# Side-chain choices in a minibinder against tRNA-guanine transglycosylase

A site that combines an exposed strand, nonpolar helical surfaces and charged loops poses a mixed chemical problem: a binder must satisfy backbone hydrogen bonds and cover hydrophobic side chains without burying unpaired charges. Here the site belongs to a bacterial tRNA-guanine transglycosylase, and the binder has 65 residues. None of these binders has been made or assayed, so every structure and every effect on binding is a prediction.

Target sequence: MYATLDFSVPMLPENKPRYLMGVGDPDDLCEAITRGIDIFDCVIPTRLARHGTALTADGRLNMRNARFIHDTQPLEHGCDCYACQNFTRAYIRHLVAAKELLAHYLLSVHNIRFLIRHVQSMRQAIIEGRLETYTSEFLNRFMKKPA

Starting binder: DYEVVIIVFLRRYPSKFGVIAFRIRYGDDDRDKVRRIISRILDFVYDRLDDDDDDDGTFYYDIRV

In the starting model, the binder's first strand pairs with target F40 and C42. The following loop reaches target D38 and R123, and the binder's helix lies over target P17. Each candidate carries one or more swaps in the parent sequence, the best design so far.

## The loop after the first strand

A candidate combining R to F at position 11, S to H at 15, F to D at 17 and R to F at 35 scores far below the parent sequence. It cannot be placed reliably on the target. Binder R11 normally hydrogen-bonds to the backbone of target I33, which a phenylalanine side chain cannot do, but the other swaps may share the blame.

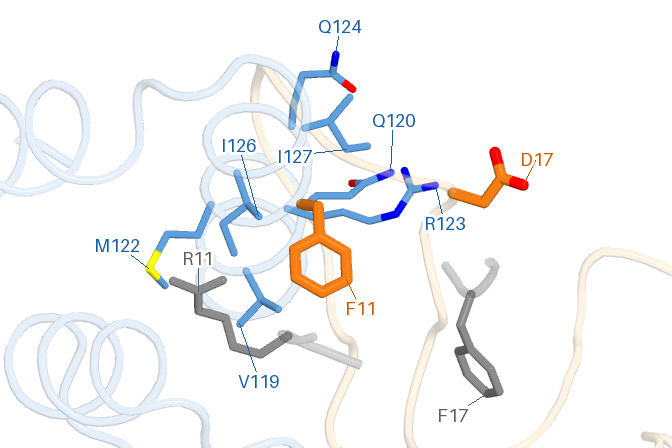
R to F at 11 and F to D at 17, overlaid on the parent's pose near target R123 and I126, with old side chains gray, new ones orange and target residues blue. Only one of the repeated predictions is pictured each time, with dashes for its possible hydrogen bonds; the text goes by what most predictions agree on, which may be fewer bonds.

Swapping F to L at position 9 scores above the parent sequence and is carried forward. Leucine keeps the backbone hydrogen bond to target D38 and the packing against I33, V119 and R123, giving up I126. Binder R12, V19 and I38 gain contacts, so the smaller side chain may let the binder settle more closely.

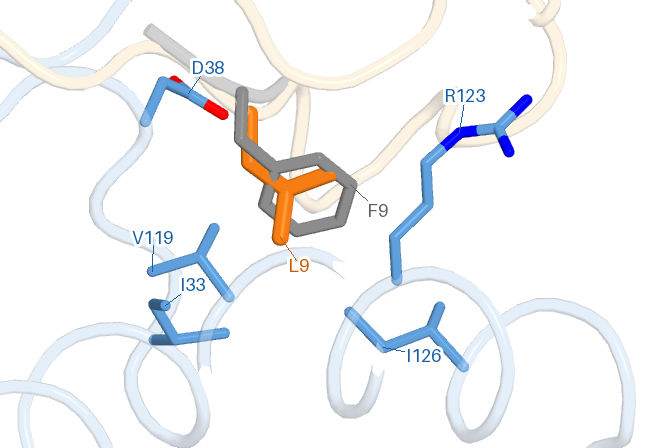
F to L at 9, among target I33, D38, V119, R123 and I126.

## The helix and the neighbouring loop

With L to I at position 42, the candidate scores level with the parent sequence, which stays in place. Both isomers touch target Y19 and I39, apparently offering equivalent nonpolar surface.

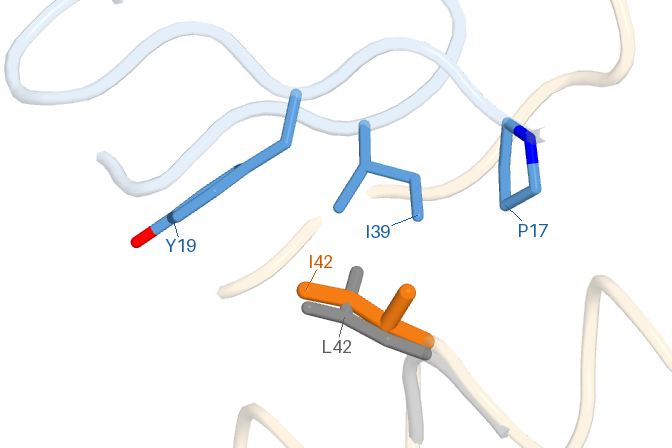
L to I at 42, beside target P17, Y19 and I39.

Pairing L to E at position 42 with Y to E at 60 scores below the parent sequence. Binder E42 loses target Y19, while binder E60 loses target I112 and forms a salt bridge with R113. The new ion pair probably cannot repay the cost of putting carboxylates against nonpolar surfaces.

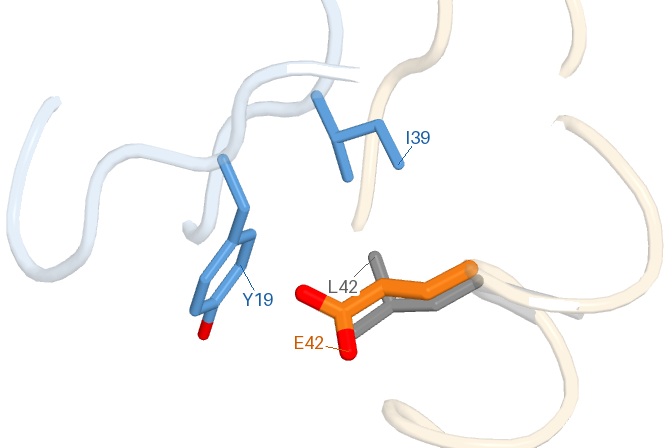
L to E at 42, with target Y19 and I39.

The single swap P to K at position 14 scores far below the parent sequence. Proline rests on target I126 and I127 and makes a backbone hydrogen bond to R123, whereas lysine finds no lasting contact. Binder R11 and R12 also lose interactions, suggesting that the rigid proline shapes the whole loop.

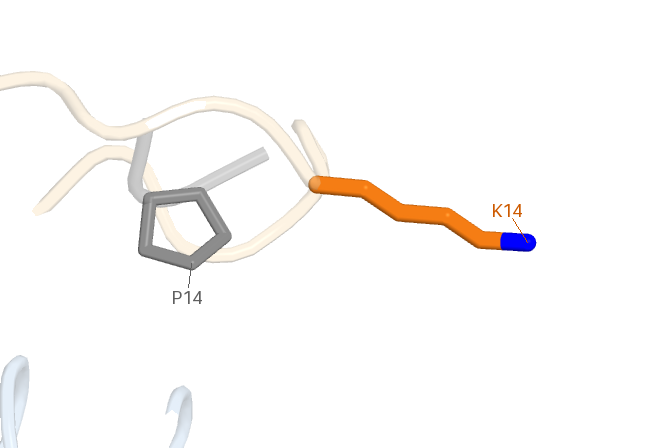
P to K at 14, with the old binder overlaid on the new pose.

Together, I to V at position 7 and R to L at 12 score far below the parent sequence, and no dependable complex emerges. Binder I7 normally reaches target C42, L115 and V119. Binder R12 forms salt bridges with target E14 and D38 and hydrogen-bonds to the backbone of E14 and K16. Either shorter reach or the loss of these polar bonds could be responsible.

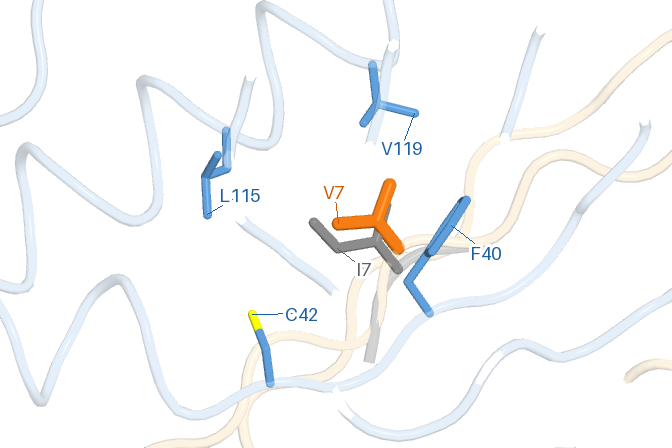
I to V at 7, near target F40, C42, L115 and V119.

## The paired strand and the end of the helix

A candidate with I to V at position 6 and Y to E at 46 scores above the parent sequence and replaces it. Binder V6 still touches target D41, while binder E46 keeps target P17 and turns a packing contact with K16 into a salt bridge. Charge pairing is a plausible cause, although the swaps are not tested separately.

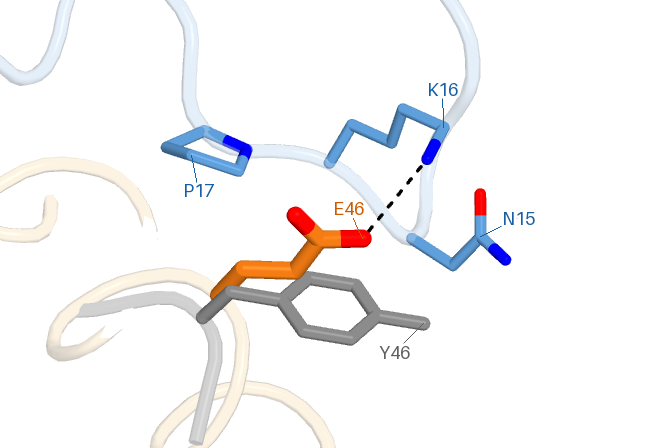
Y to E at 46, beside target N15, K16 and P17.

Combining V to Y at position 4 with I to V at 38 scores below the parent sequence. Position 4 exchanges target D41 and C42 for V43, while position 38 stays on target Y19. The aromatic ring may fit poorly beside the paired strands.

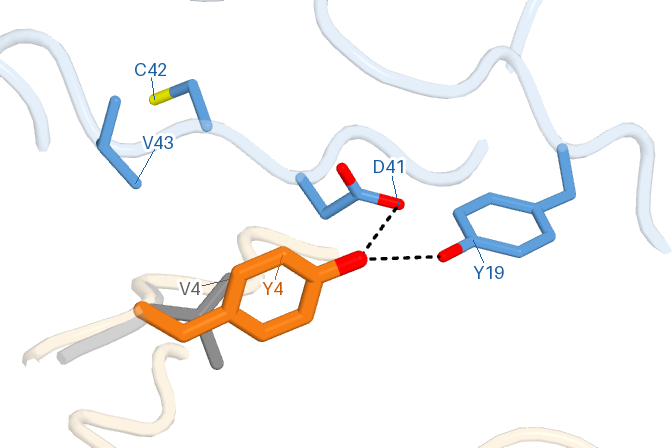
V to Y at 4, with target Y19, D41, C42 and V43.

Returning V to I at position 6 while swapping V to A at 8 scores about the same as the parent sequence, and neither swap is kept. The residues still touch target D41 and I39, respectively, so this pair of aliphatic changes seems tolerated.

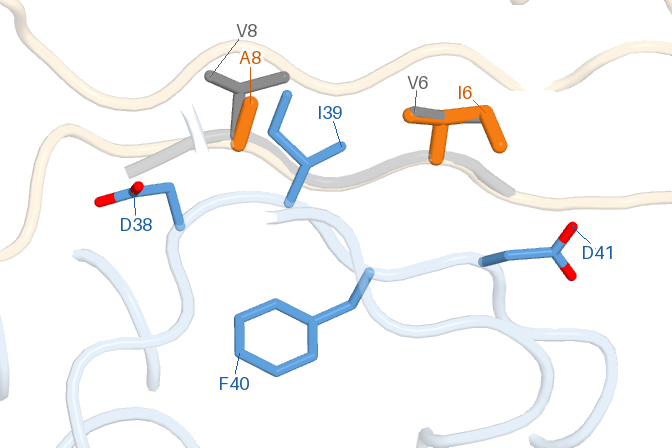
V to I at 6 and V to A at 8, along target D38 to D41.

The pair V to L at position 5 and L to T at 49 scores far below the parent sequence. Binder L5 retains the backbone bond to target C42 and the packing on P45 and I112, but binder T49 lets go of target K16 and P17. Binder I7 also loses target L115. A displaced strand, a poorly seated helix end, or both could explain the drop.

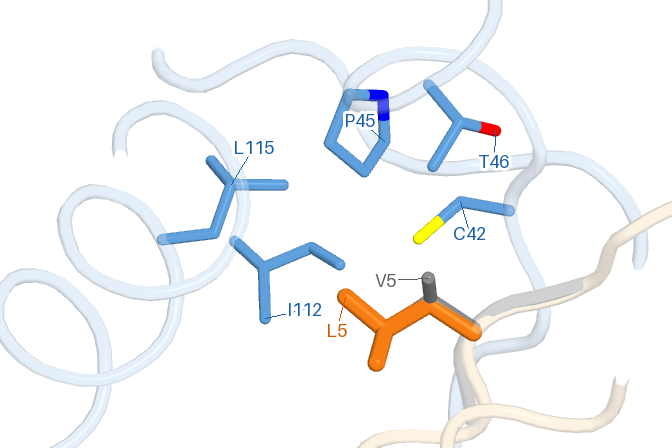
V to L at 5, among target C42, P45, I112 and L115.

On its own, V to R at position 4 scores below the parent sequence. Arginine trades packing on target D41 and C42 for a salt bridge with D41, and contacts shift in the binder's loop. Close packing appears to matter more here than complementary charge.

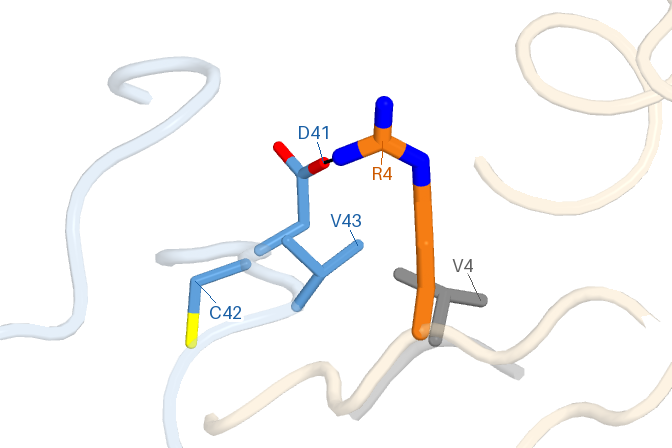
V to R at 4, next to target D41, C42 and V43.

A candidate carrying E to L at position 3, V to F at 4, V to I at 19 and L to H at 49 scores far below the parent sequence. Its placement is too uncertain for contacts to be read. Leucine cannot reproduce the hydrogen bond from binder E3 to target H104, and position 4 again bears a ring, but no single cause can be assigned.

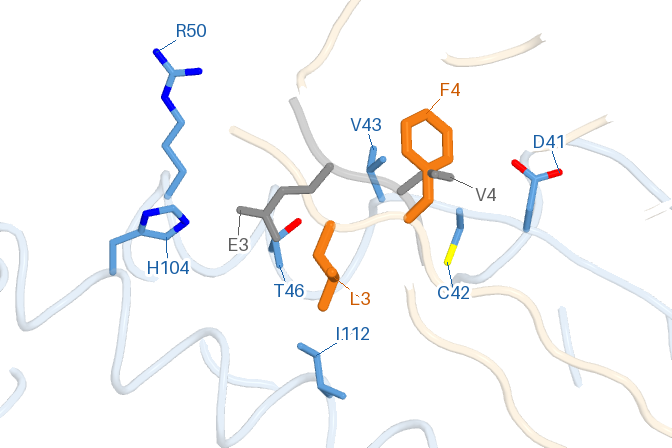
E to L at 3 and V to F at 4, near target D41, C42, T46 and H104.

Swapping L to Y at position 10 scores below the parent sequence. Tyrosine keeps target D38 and adds P17, so the contacts leave this decline unexplained.

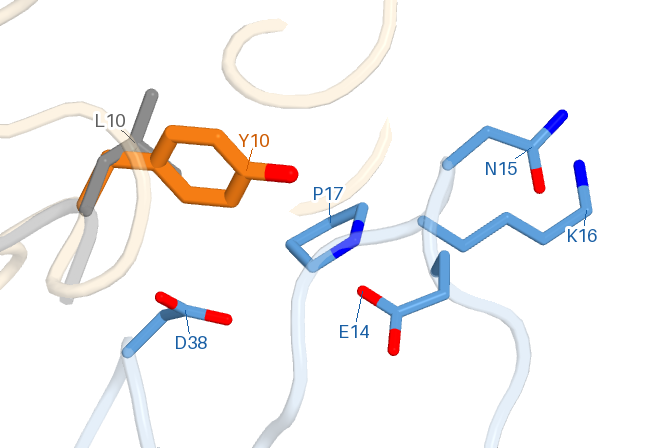
L to Y at 10, with target E14 to P17 and D38.

With E to D at position 3, V to L at 4, L to M at 49 and D to N at 50, the candidate scores above the parent sequence, and all four swaps are kept. Binder D3 loses target H104 but gains a backbone hydrogen bond to T46, and binder L4 preserves the packing on target D41 and C42. Binder M49 covers target N15 as well as K16 and P17, while binder N50 only grazes N15. Broader coverage of that loop may help, though the credit cannot be divided.

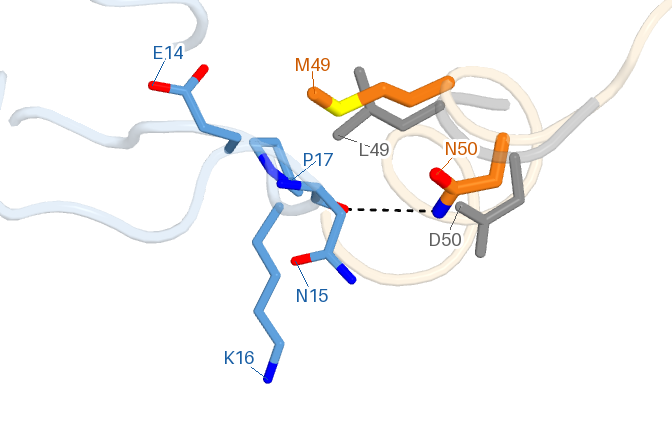
L to M at 49 and D to N at 50, against target E14 to P17.

## Around target I39 and I127

Introducing V to F at position 8 and L to W at 42 scores far below the parent sequence. Both rings touch target I39, but position 42 loses target Y19, and binder L4, I7 and L10 lose target C42, L115 and D38, respectively. The added bulk probably pushes the strand out of place.

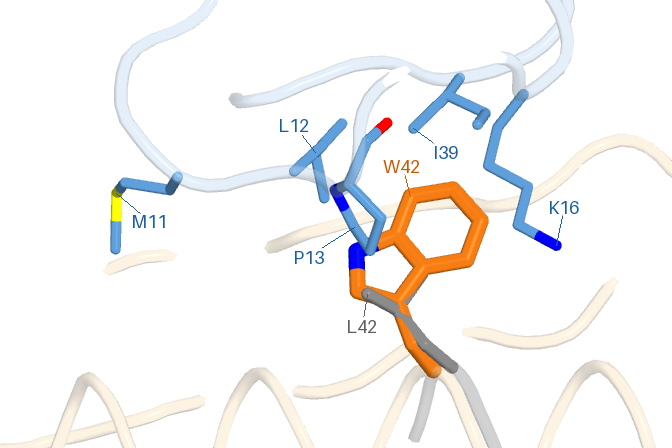
L to W at 42, with the old binder overlaid on the new pose, near target P13, K16 and I39.

The combination of D to Q at position 1 and V to A at 8 scores above the parent sequence and succeeds it. Position 1 has no persistent contact before or after. Binder A8 still touches target I39, now joined by binder L42, and binder E46 regains its salt bridge with target K16. Alanine may leave room for the helix, but it brings no gain in its earlier pairing, so the surrounding sequence or the removed charge may matter.

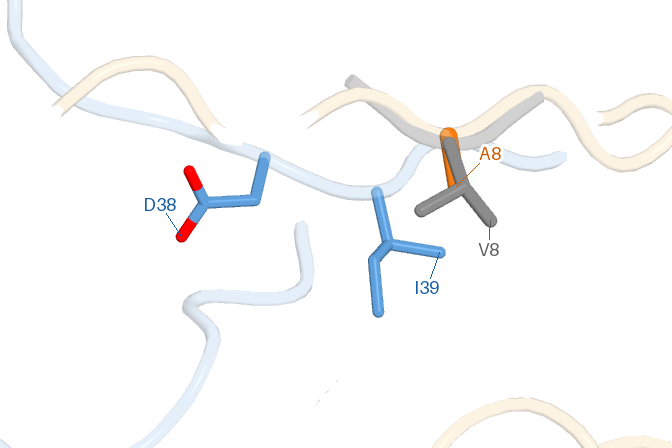
V to A at 8, beside target D38 and I39.

The swap S to E at position 15 scores on a par with the parent sequence and is not adopted. Serine only brushes target R123 and I127, whereas glutamate rests against I127. The salt bridge from binder E46 to target K16 disappears, perhaps offsetting that gain.

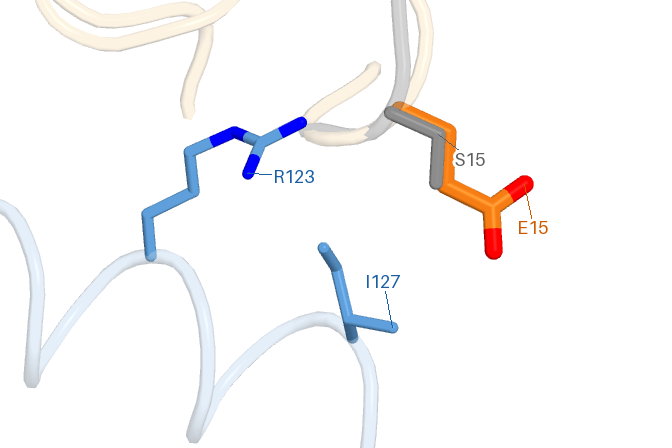
S to E at 15, with target R123 and I127.

## The interface as a whole

The best design is the candidate that introduces Q1 and A8, inheriting D3, L4, V6, L9, E46, M49 and N50. It scores far above the starting binder, and its interface is predicted with confidence.

Final binder: QYDLVVIALLRRYPSKFGVIAFRIRYGDDDRDKVRRIISRILDFVEDRMNDDDDDDGTFYYDIRV

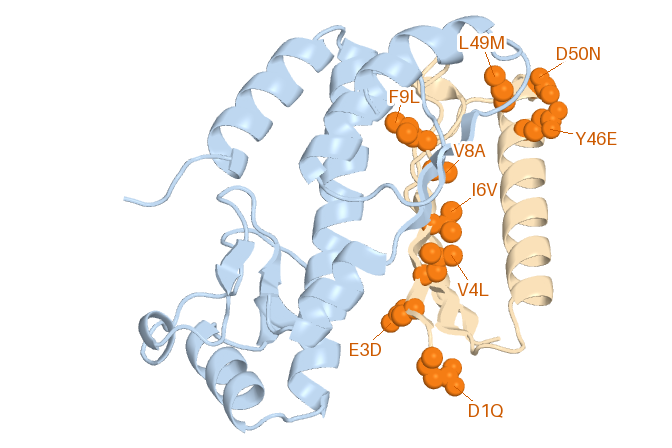
The final complex, with the target pale blue, the binder pale orange and side chains that differ from the start as orange spheres.

The predictions favor a binder whose positions 5, 7 and 9 make backbone hydrogen bonds with target C42, F40 and D38, while laying valine, isoleucine and leucine against the target's nonpolar helices. Binder position 4 suits an aliphatic residue, and position 8 a small one. In the binder's loop, they favor proline at 14 and retaining the arginines at 11 and 12, although those arginines are only replaced alongside other swaps.

On the binder's helix, the favored pattern is leucine or isoleucine at 42, glutamate at 46 facing target K16, and a long nonpolar side chain at 49 over target P17. Binder Y60 covers target I112 and I116. The predictions discourage arginine at binder position 4, tyrosine at 10 and lysine at 14. Less certainly, because the evidence comes from combined swaps, they also discourage aromatic bulk at 4, 8 and 42, and carboxylates at 42 and 60, where nonpolar packing appears to be worth more than an added salt bridge.